# Substitutions in a nanobody against an SMI1/KNR4 family protein

The surface this nanobody covers, on an SMI1/KNR4 family protein from Pseudomonadota, centres on a helix bearing hydrophobic side chains and glutamates. Beside it lie strand residues, a partly polar loop and the acidic C-terminal tail.

Target sequence: MRRYHSHLGRDIVLTGGSARDLAPGQFGVLAIDGGAGGWSVVHKGPDGEVVELNNEMHFELPEEALGFVKELIGLMASEDPAA

Starting nanobody: QVQLVESGGGLVQAGGSLRLSCAASGNIGKFNNMGWYRQTPGSQRELVATIMRRGGSFAGNTNYVDSVKGRFTISGDNAKNTVYLQMSSLKPEDTAVYYCNLFVLIARTLSRNYYWGQGTQVTVSS

Here is the predicted structure of the unmutated complex.
């Protein structure tokens, strides 16, 4: 099941599937082991490369992961080089 | 630039305890996590524990490898930019070099930077 969010003009896909559910340029919140292993945050670049954004630190709840991505997008919009 | 200083390793009997510390200096940004990895000769480094730092402060989010759950606790001290690994009920299989790790996400570019300490030996005798 996929859910779509938009934040400051950036797309975020919440999915129980994999990074294959992402289009280029989208952020993803991906379930690990159906959610039992937590939720990871990723970005699929314009060339289709997928990178994990929070190393091996997974979130217990999908809404925590979504909040992380929204905060990150907000800092990208502010162009804060220290963030 | 960013530097990590580890301390607290050593030799301890099985069932004993040790506390590792890692102090970070320099500009580490707002999106990072810190933690501990360990390595035995001939193997790759493995995750032990991490703690997330968000908005410049340690958040409550932690992650542990299954083999240390209930025995090891990671915590942070924002005033000192320091993380601690409290290791209890130590077993011979915990013997390894423990490396402090700092992961930094640069928001503007989505760049991922990794910093490592020099390592501290933990030896658990049977």

All structures and outcomes here are computational predictions and may not reflect real binding.

Numbering is sequential along each chain, not an antibody scheme. Residues belong to the nanobody unless I mark them as the target's. Each design is built on and compared with the best so far, called the reference.

## Design 1: F103->Q and I106->M

In CDR3, F103 rests against target L53, N54 and N55, while I106 grazes target A83. In this variant, the predicted interaction is strengthened, and it becomes the reference.

Q103 hydrogen-bonds to target E56, as N33, Y37 and T50 now do, while M106 makes no lasting contact. The polar network may help, but this comparison cannot divide the credit.

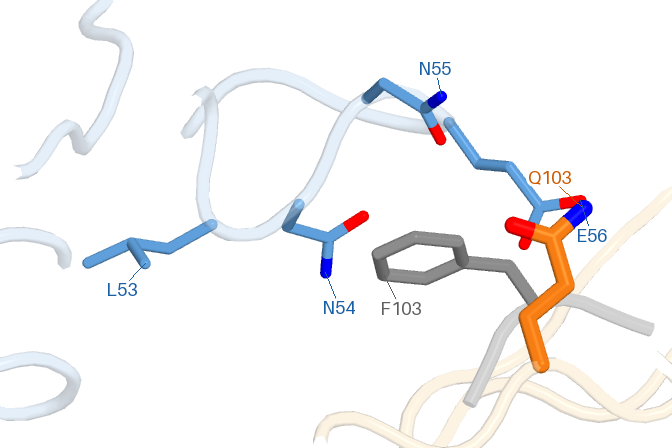
F103->Q beside target L53, N54, N55 and E56, with the old side chain gray, the new one orange and target residues blue. Dashes in these pictures mark polar contacts in a single prediction; only those that persist from model to model count as bonds in the text.

## Design 2: M106->I

This reverts M106, which has no stable partner, while keeping Q103. I'd call it a predicted loser for binding, so methionine stays.

I106 brushes target A83, and N33 and T50 lose their bonds to target E56. Methionine's advantage is presumably indirect, perhaps through loop shape.

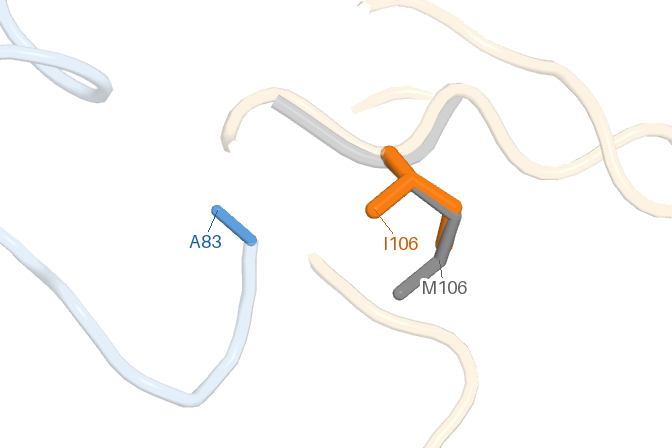
M106->I near target A83.

## Design 3: N33->L

N33 in CDR1 hydrogen-bonds to target N54 and E56. Set against the reference, the variant is modelled as a much weaker binder.

Leucine lies against target N55 and M57, and T50 also lets go of target E56. Nonpolar contact apparently cannot replace asparagine's hydrogen bonds.

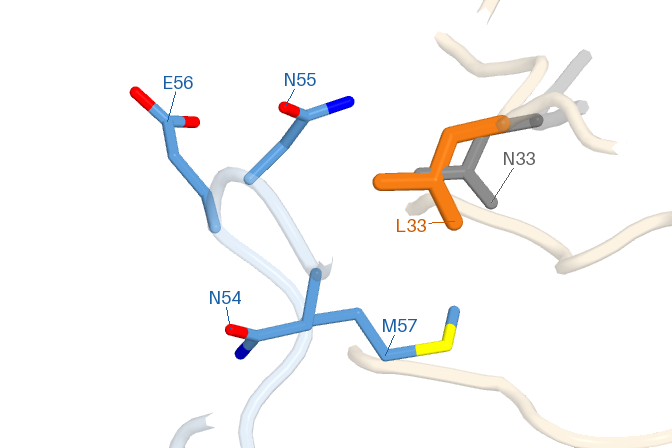
N33->L with target N54, N55, E56 and M57.

## Design 4: T50->E and R112->G

T50 in CDR2 hydrogen-bonds to target E56; R112 in CDR3 bonds to the target's E52 backbone and touches its N55. This form is expected to grip far less tightly.

E50 meets target M57, G112 has no stable contact, and N33 and Y37 release target E56. Repulsion between the glutamates, the missing arginine, or both could be responsible.

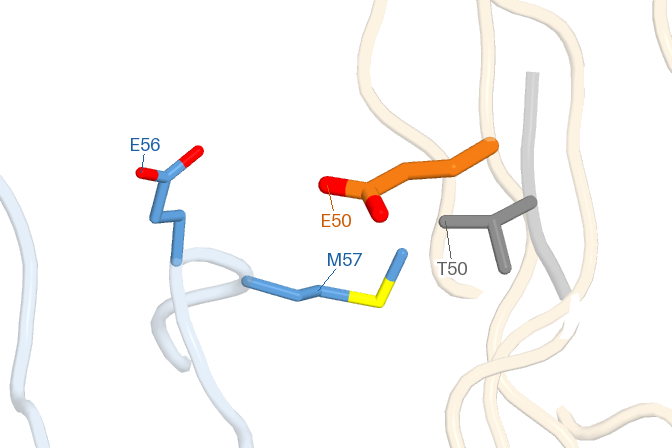
T50->E with target E56 and M57.

## Design 5: R108->Y

R108 in CDR3 only skims target E79 and P81. Placed in the reference, tyrosine seems strongly unfavorable to predicted binding.

It settles against target P81, while N33 and T50 lose bonds to target E56. Arginine's charge may suit the acidic tail even without close contact.

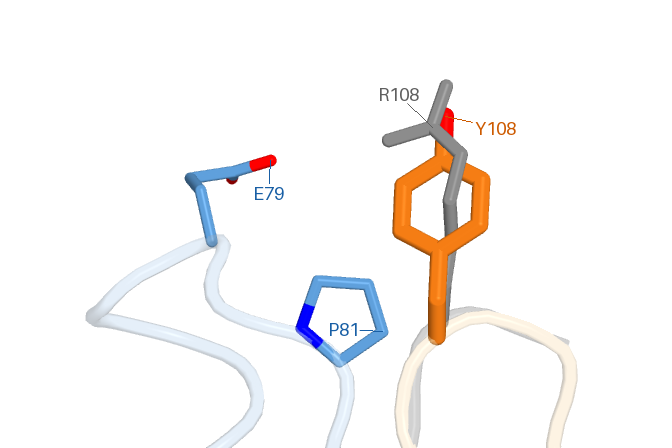
R108->Y near target E79 and P81.

## Design 6: F31->L

F31 in CDR1 sits on the target helix at F68, E71, L72 and L75. In this variant, the computed interaction is weakened.

Leucine reaches the same residues, but N33 and T50 disengage from target E56. The larger, flat ring probably fills this patch better.

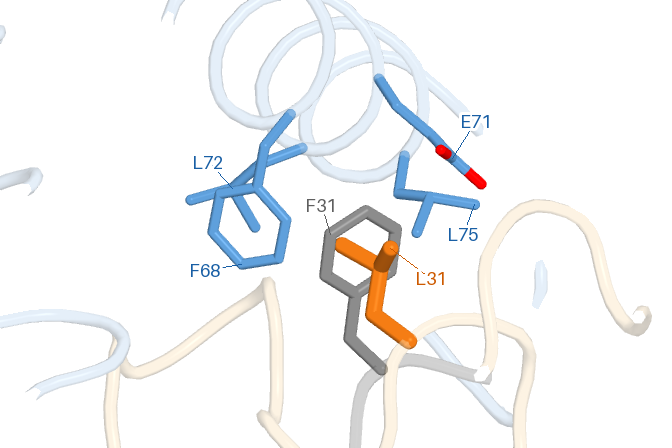
F31->L against target F68, E71, L72 and L75.

## Design 7: G55->L

G55 in CDR2 has no persistent target contact. I'd call this substitution a winner for predicted binding, and it is carried forward.

Leucine leans on target E71, K30 gains target L75 and A82, and N63 reaches target M57. The added side chain likely extends coverage of the helix, since even glutamate offers a nonpolar stem.

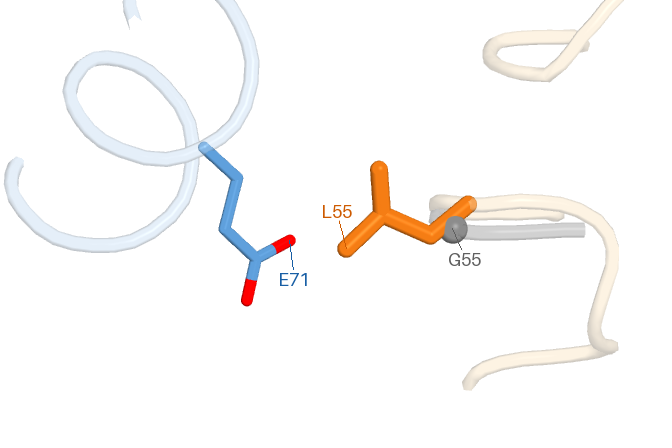
G55->L beside target E71.

## Design 8: N27->L and I51->L

N27 in CDR1 has no regular partner, and I51 in CDR2 just grazes target M57. Compared with the reference, this is a weaker binder in the prediction.

Neither leucine adds a contact, and T50 loses its bond to target E56. The local contacts don't reveal which substitution costs binding in the model.

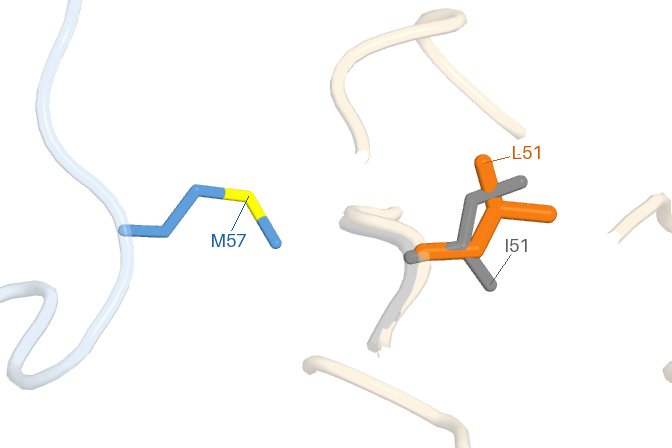
I51->L near target M57.

## Design 9: F31->I

F31 again starts against target F68, E71, L72 and L75. The isoleucine form is predicted to grip less tightly.

It loses target E71, and N33 loses its hydrogen bonds. Together with the leucine result, this suggests that the patch needs the ring's size or shape as well as hydrophobicity.

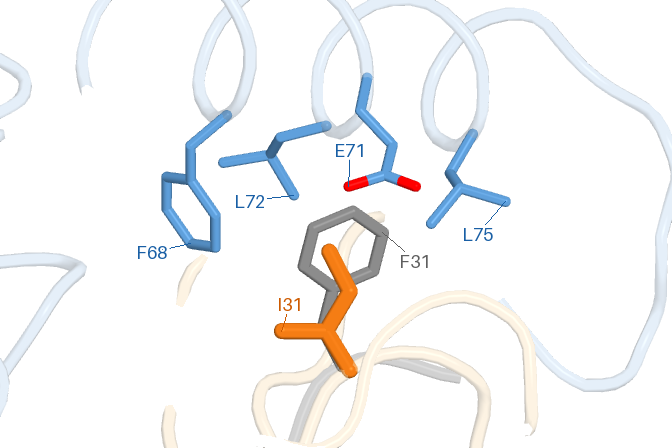
F31->I against target F68, E71, L72 and L75.

## Design 10: N27->H and N33->G

N27 makes no lasting contact, whereas N33 bonds to target N54 and E56. In the reference, this pair appears unfavorable to modelled binding.

H27 finds no partner, G33 only brushes target N55 and M57, and T50 and Q103 lose bonds to target E56. I suspect the missing amide at 33, though it isn't isolated here.

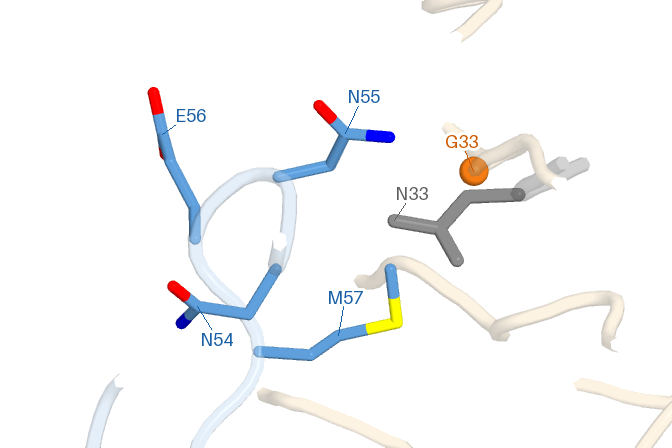
N33->G with target N54, N55, E56 and M57.

## Design 11: R54->S

R54 in CDR2 lies against target F68 and forms a salt bridge with target E71. With serine, the predicted interaction is greatly weakened.

S54 hardly reaches either residue. Arginine probably fits because it offers both length for packing and a complementary charge.

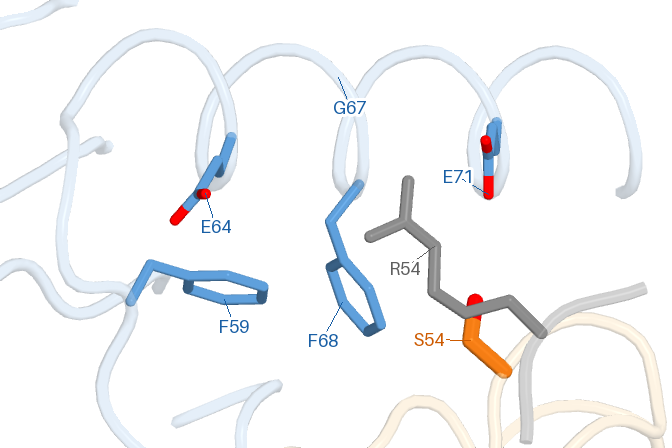
R54->S among target F59, E64, G67, F68 and E71.

## Design 12: Q103->W

Q103 touches and hydrogen-bonds to target E56. I'd call tryptophan a computed winner for binding, and it joins the reference.

W103 covers target L53, N54 and N55, as the original phenylalanine does. N33 and T50 lose their bonds to target E56, but N33 takes up the target's N54 backbone and L55 gains target L75. Broad aromatic packing seems to outweigh the lost bonds.

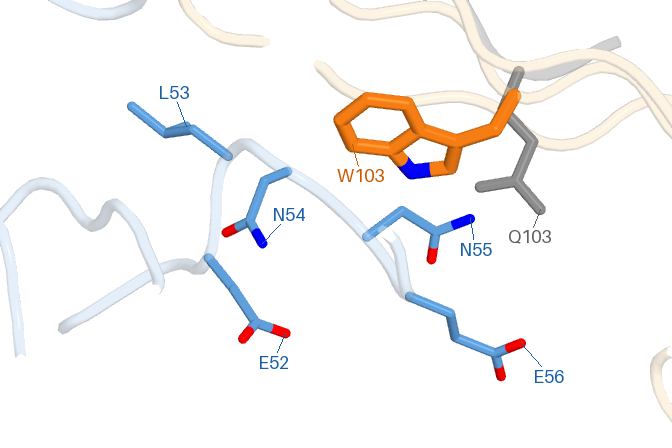
Q103->W along target E52 through E56.

## Design 13: L55->K

L55 now contacts target E71 and L75. Set against the reference, the lysine variant is expected to be a far weaker binder.

K55 scarcely meets target E71, and R108 loses backbone bonds to target D80 and A83. Despite the nearby acid, this position appears to reward nonpolar packing.

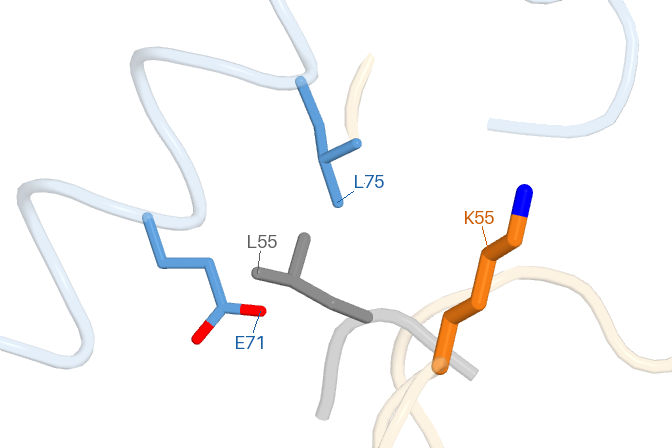
L55->K beside target E71 and L75.

## Design 14: G29->D and A107->V

G29 in CDR1 skims target A82. A107 in CDR3 nestles against target L75 and A83, pairing backbones with the latter. This form grips much less tightly in the model.

D29 approaches the like-charged target E79, and K30's salt bridge moves from target D80 to E79. V107 contacts target L72, L75 and M76 but loses the backbone bond. Either repulsion or added bulk could displace the tail.

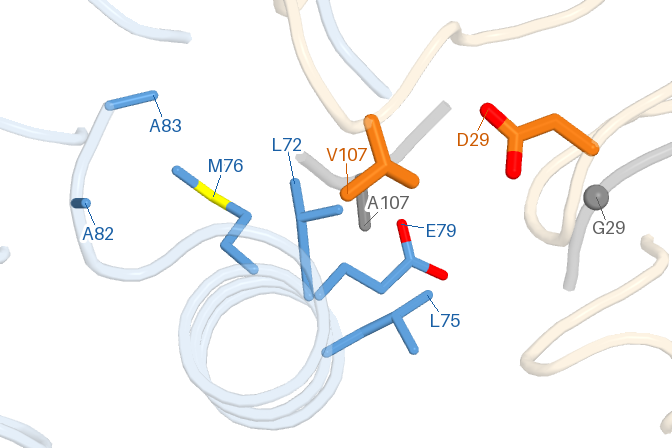
A107->V and G29->D with target L72, L75, M76, E79, A82 and A83.

## Design 15: G29->L

Here G29, lightly touching target A82, changes alone. Leucine seems highly unfavorable to predicted binding.

It gains contact with target A82 and A83, but the bonds from R108 to target A83 and from N33 to target N54 disappear. Glycine may leave room for the tail or permit a necessary loop conformation.

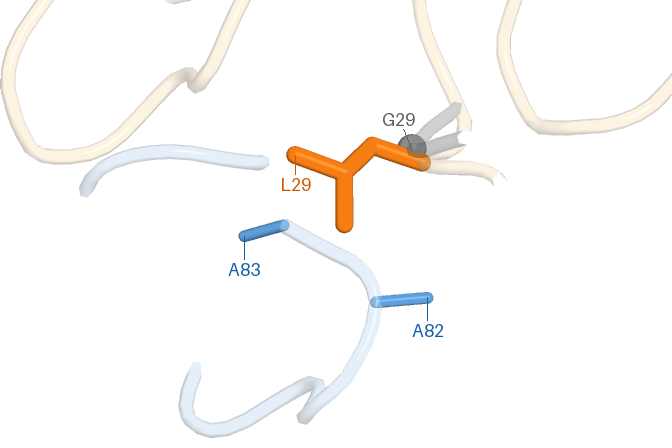
G29->L near target A82 and A83.

## Design 16: N33->Y and L105->I

N33 bonds to the target's N54 backbone, and L105 in CDR3 bridges target L53 and L72. In this variant, the modelled interaction is sharply weakened.

Y33 bonds to the target's L53 backbone and lies on its N54, N55 and M57, while I105 loses target L72. Crowding at 33 and reduced reach at 105 are both plausible causes.

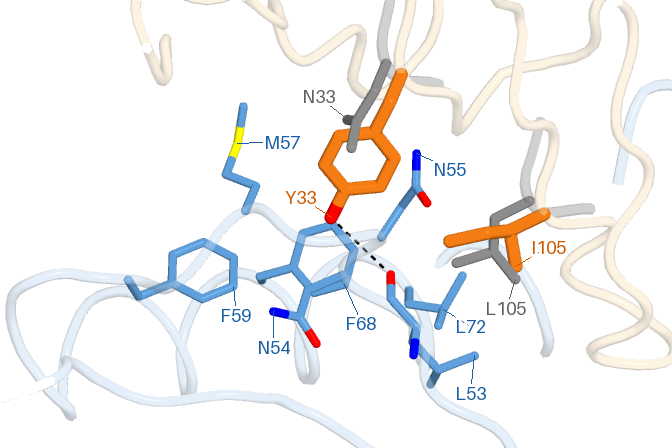
N33->Y and L105->I with target L53, N54, N55, M57 and L72.

## Design 17: I51->L and M52->R

I51 grazes target M57, while its CDR2 neighbour M52 lies against target M57, F59 and F68. I'd call the pair a loser for predicted binding.

L51 changes little. R52 gains a bond to the target's M57 backbone but loses its F68. A charged group may suit this hydrophobic cluster poorly, although I51->L, also present in design 8, could contribute.

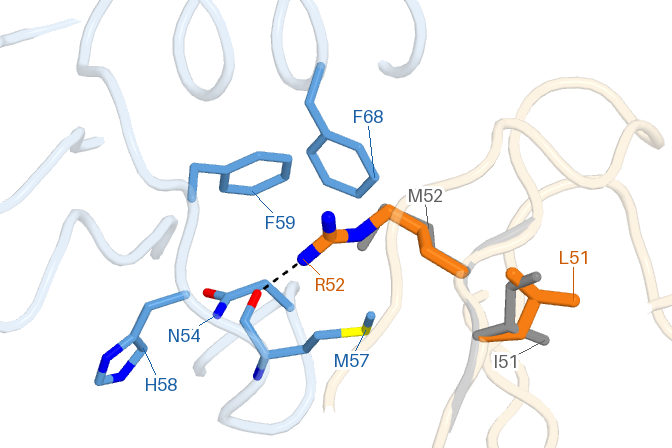
M52->R and I51->L with target N54, M57, H58, F59 and F68.

## What this target wants from a binder

The best overall is design 12, which carries G55->L, F103->W and I106->M and is predicted to bind far better than the start.

Final nanobody: QVQLVESGGGLVQAGGSLRLSCAASGNIGKFNNMGWYRQTPGSQRELVATIMRRLGSFAGNTNYVDSVKGRFTISGDNAKNTVYLQMSSLKPEDTAVYYCNLWVLMARTLSRNYYWGQGTQVTVSS

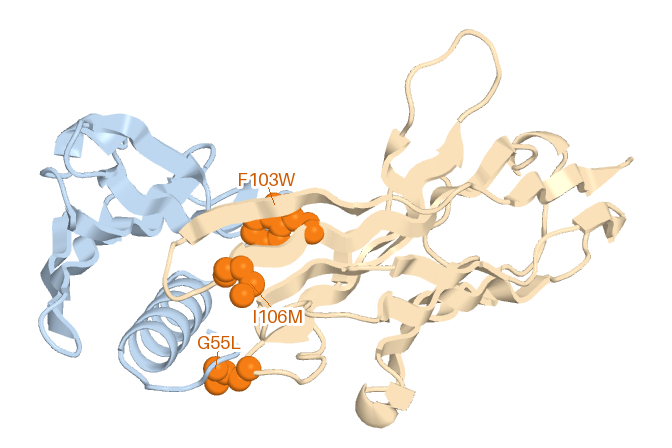
The final complex, with the target pale blue, the binder pale orange and side chains differing from the start as orange spheres.

Over the target helix, the predictions favor hydrophobic coverage by aromatic F31 along with M52, L55 and L105, plus a long cation at 54 to pair with target E71. L110, never varied, spans the target's helix and its strand residues F27 and H43.

Along the target's L53 to M57 loop, they favor tryptophan at 103 and a compact hydrogen-bonding asparagine at 33, with framework Y37 holding target E56. At the tail, K30 pairs with target D80, while small A107 and basic R108 bond to the backbone. Methionine is preferred to isoleucine at 106 despite lacking a stable contact.

The predictions argue against an aliphatic replacement for F31, serine at 54, lysine at 55, tyrosine at 108 and bulk at 29. Acids near target E56 or E79 also look risky, though they appear only in paired substitutions. A new contact is worth judging by what it displaces elsewhere.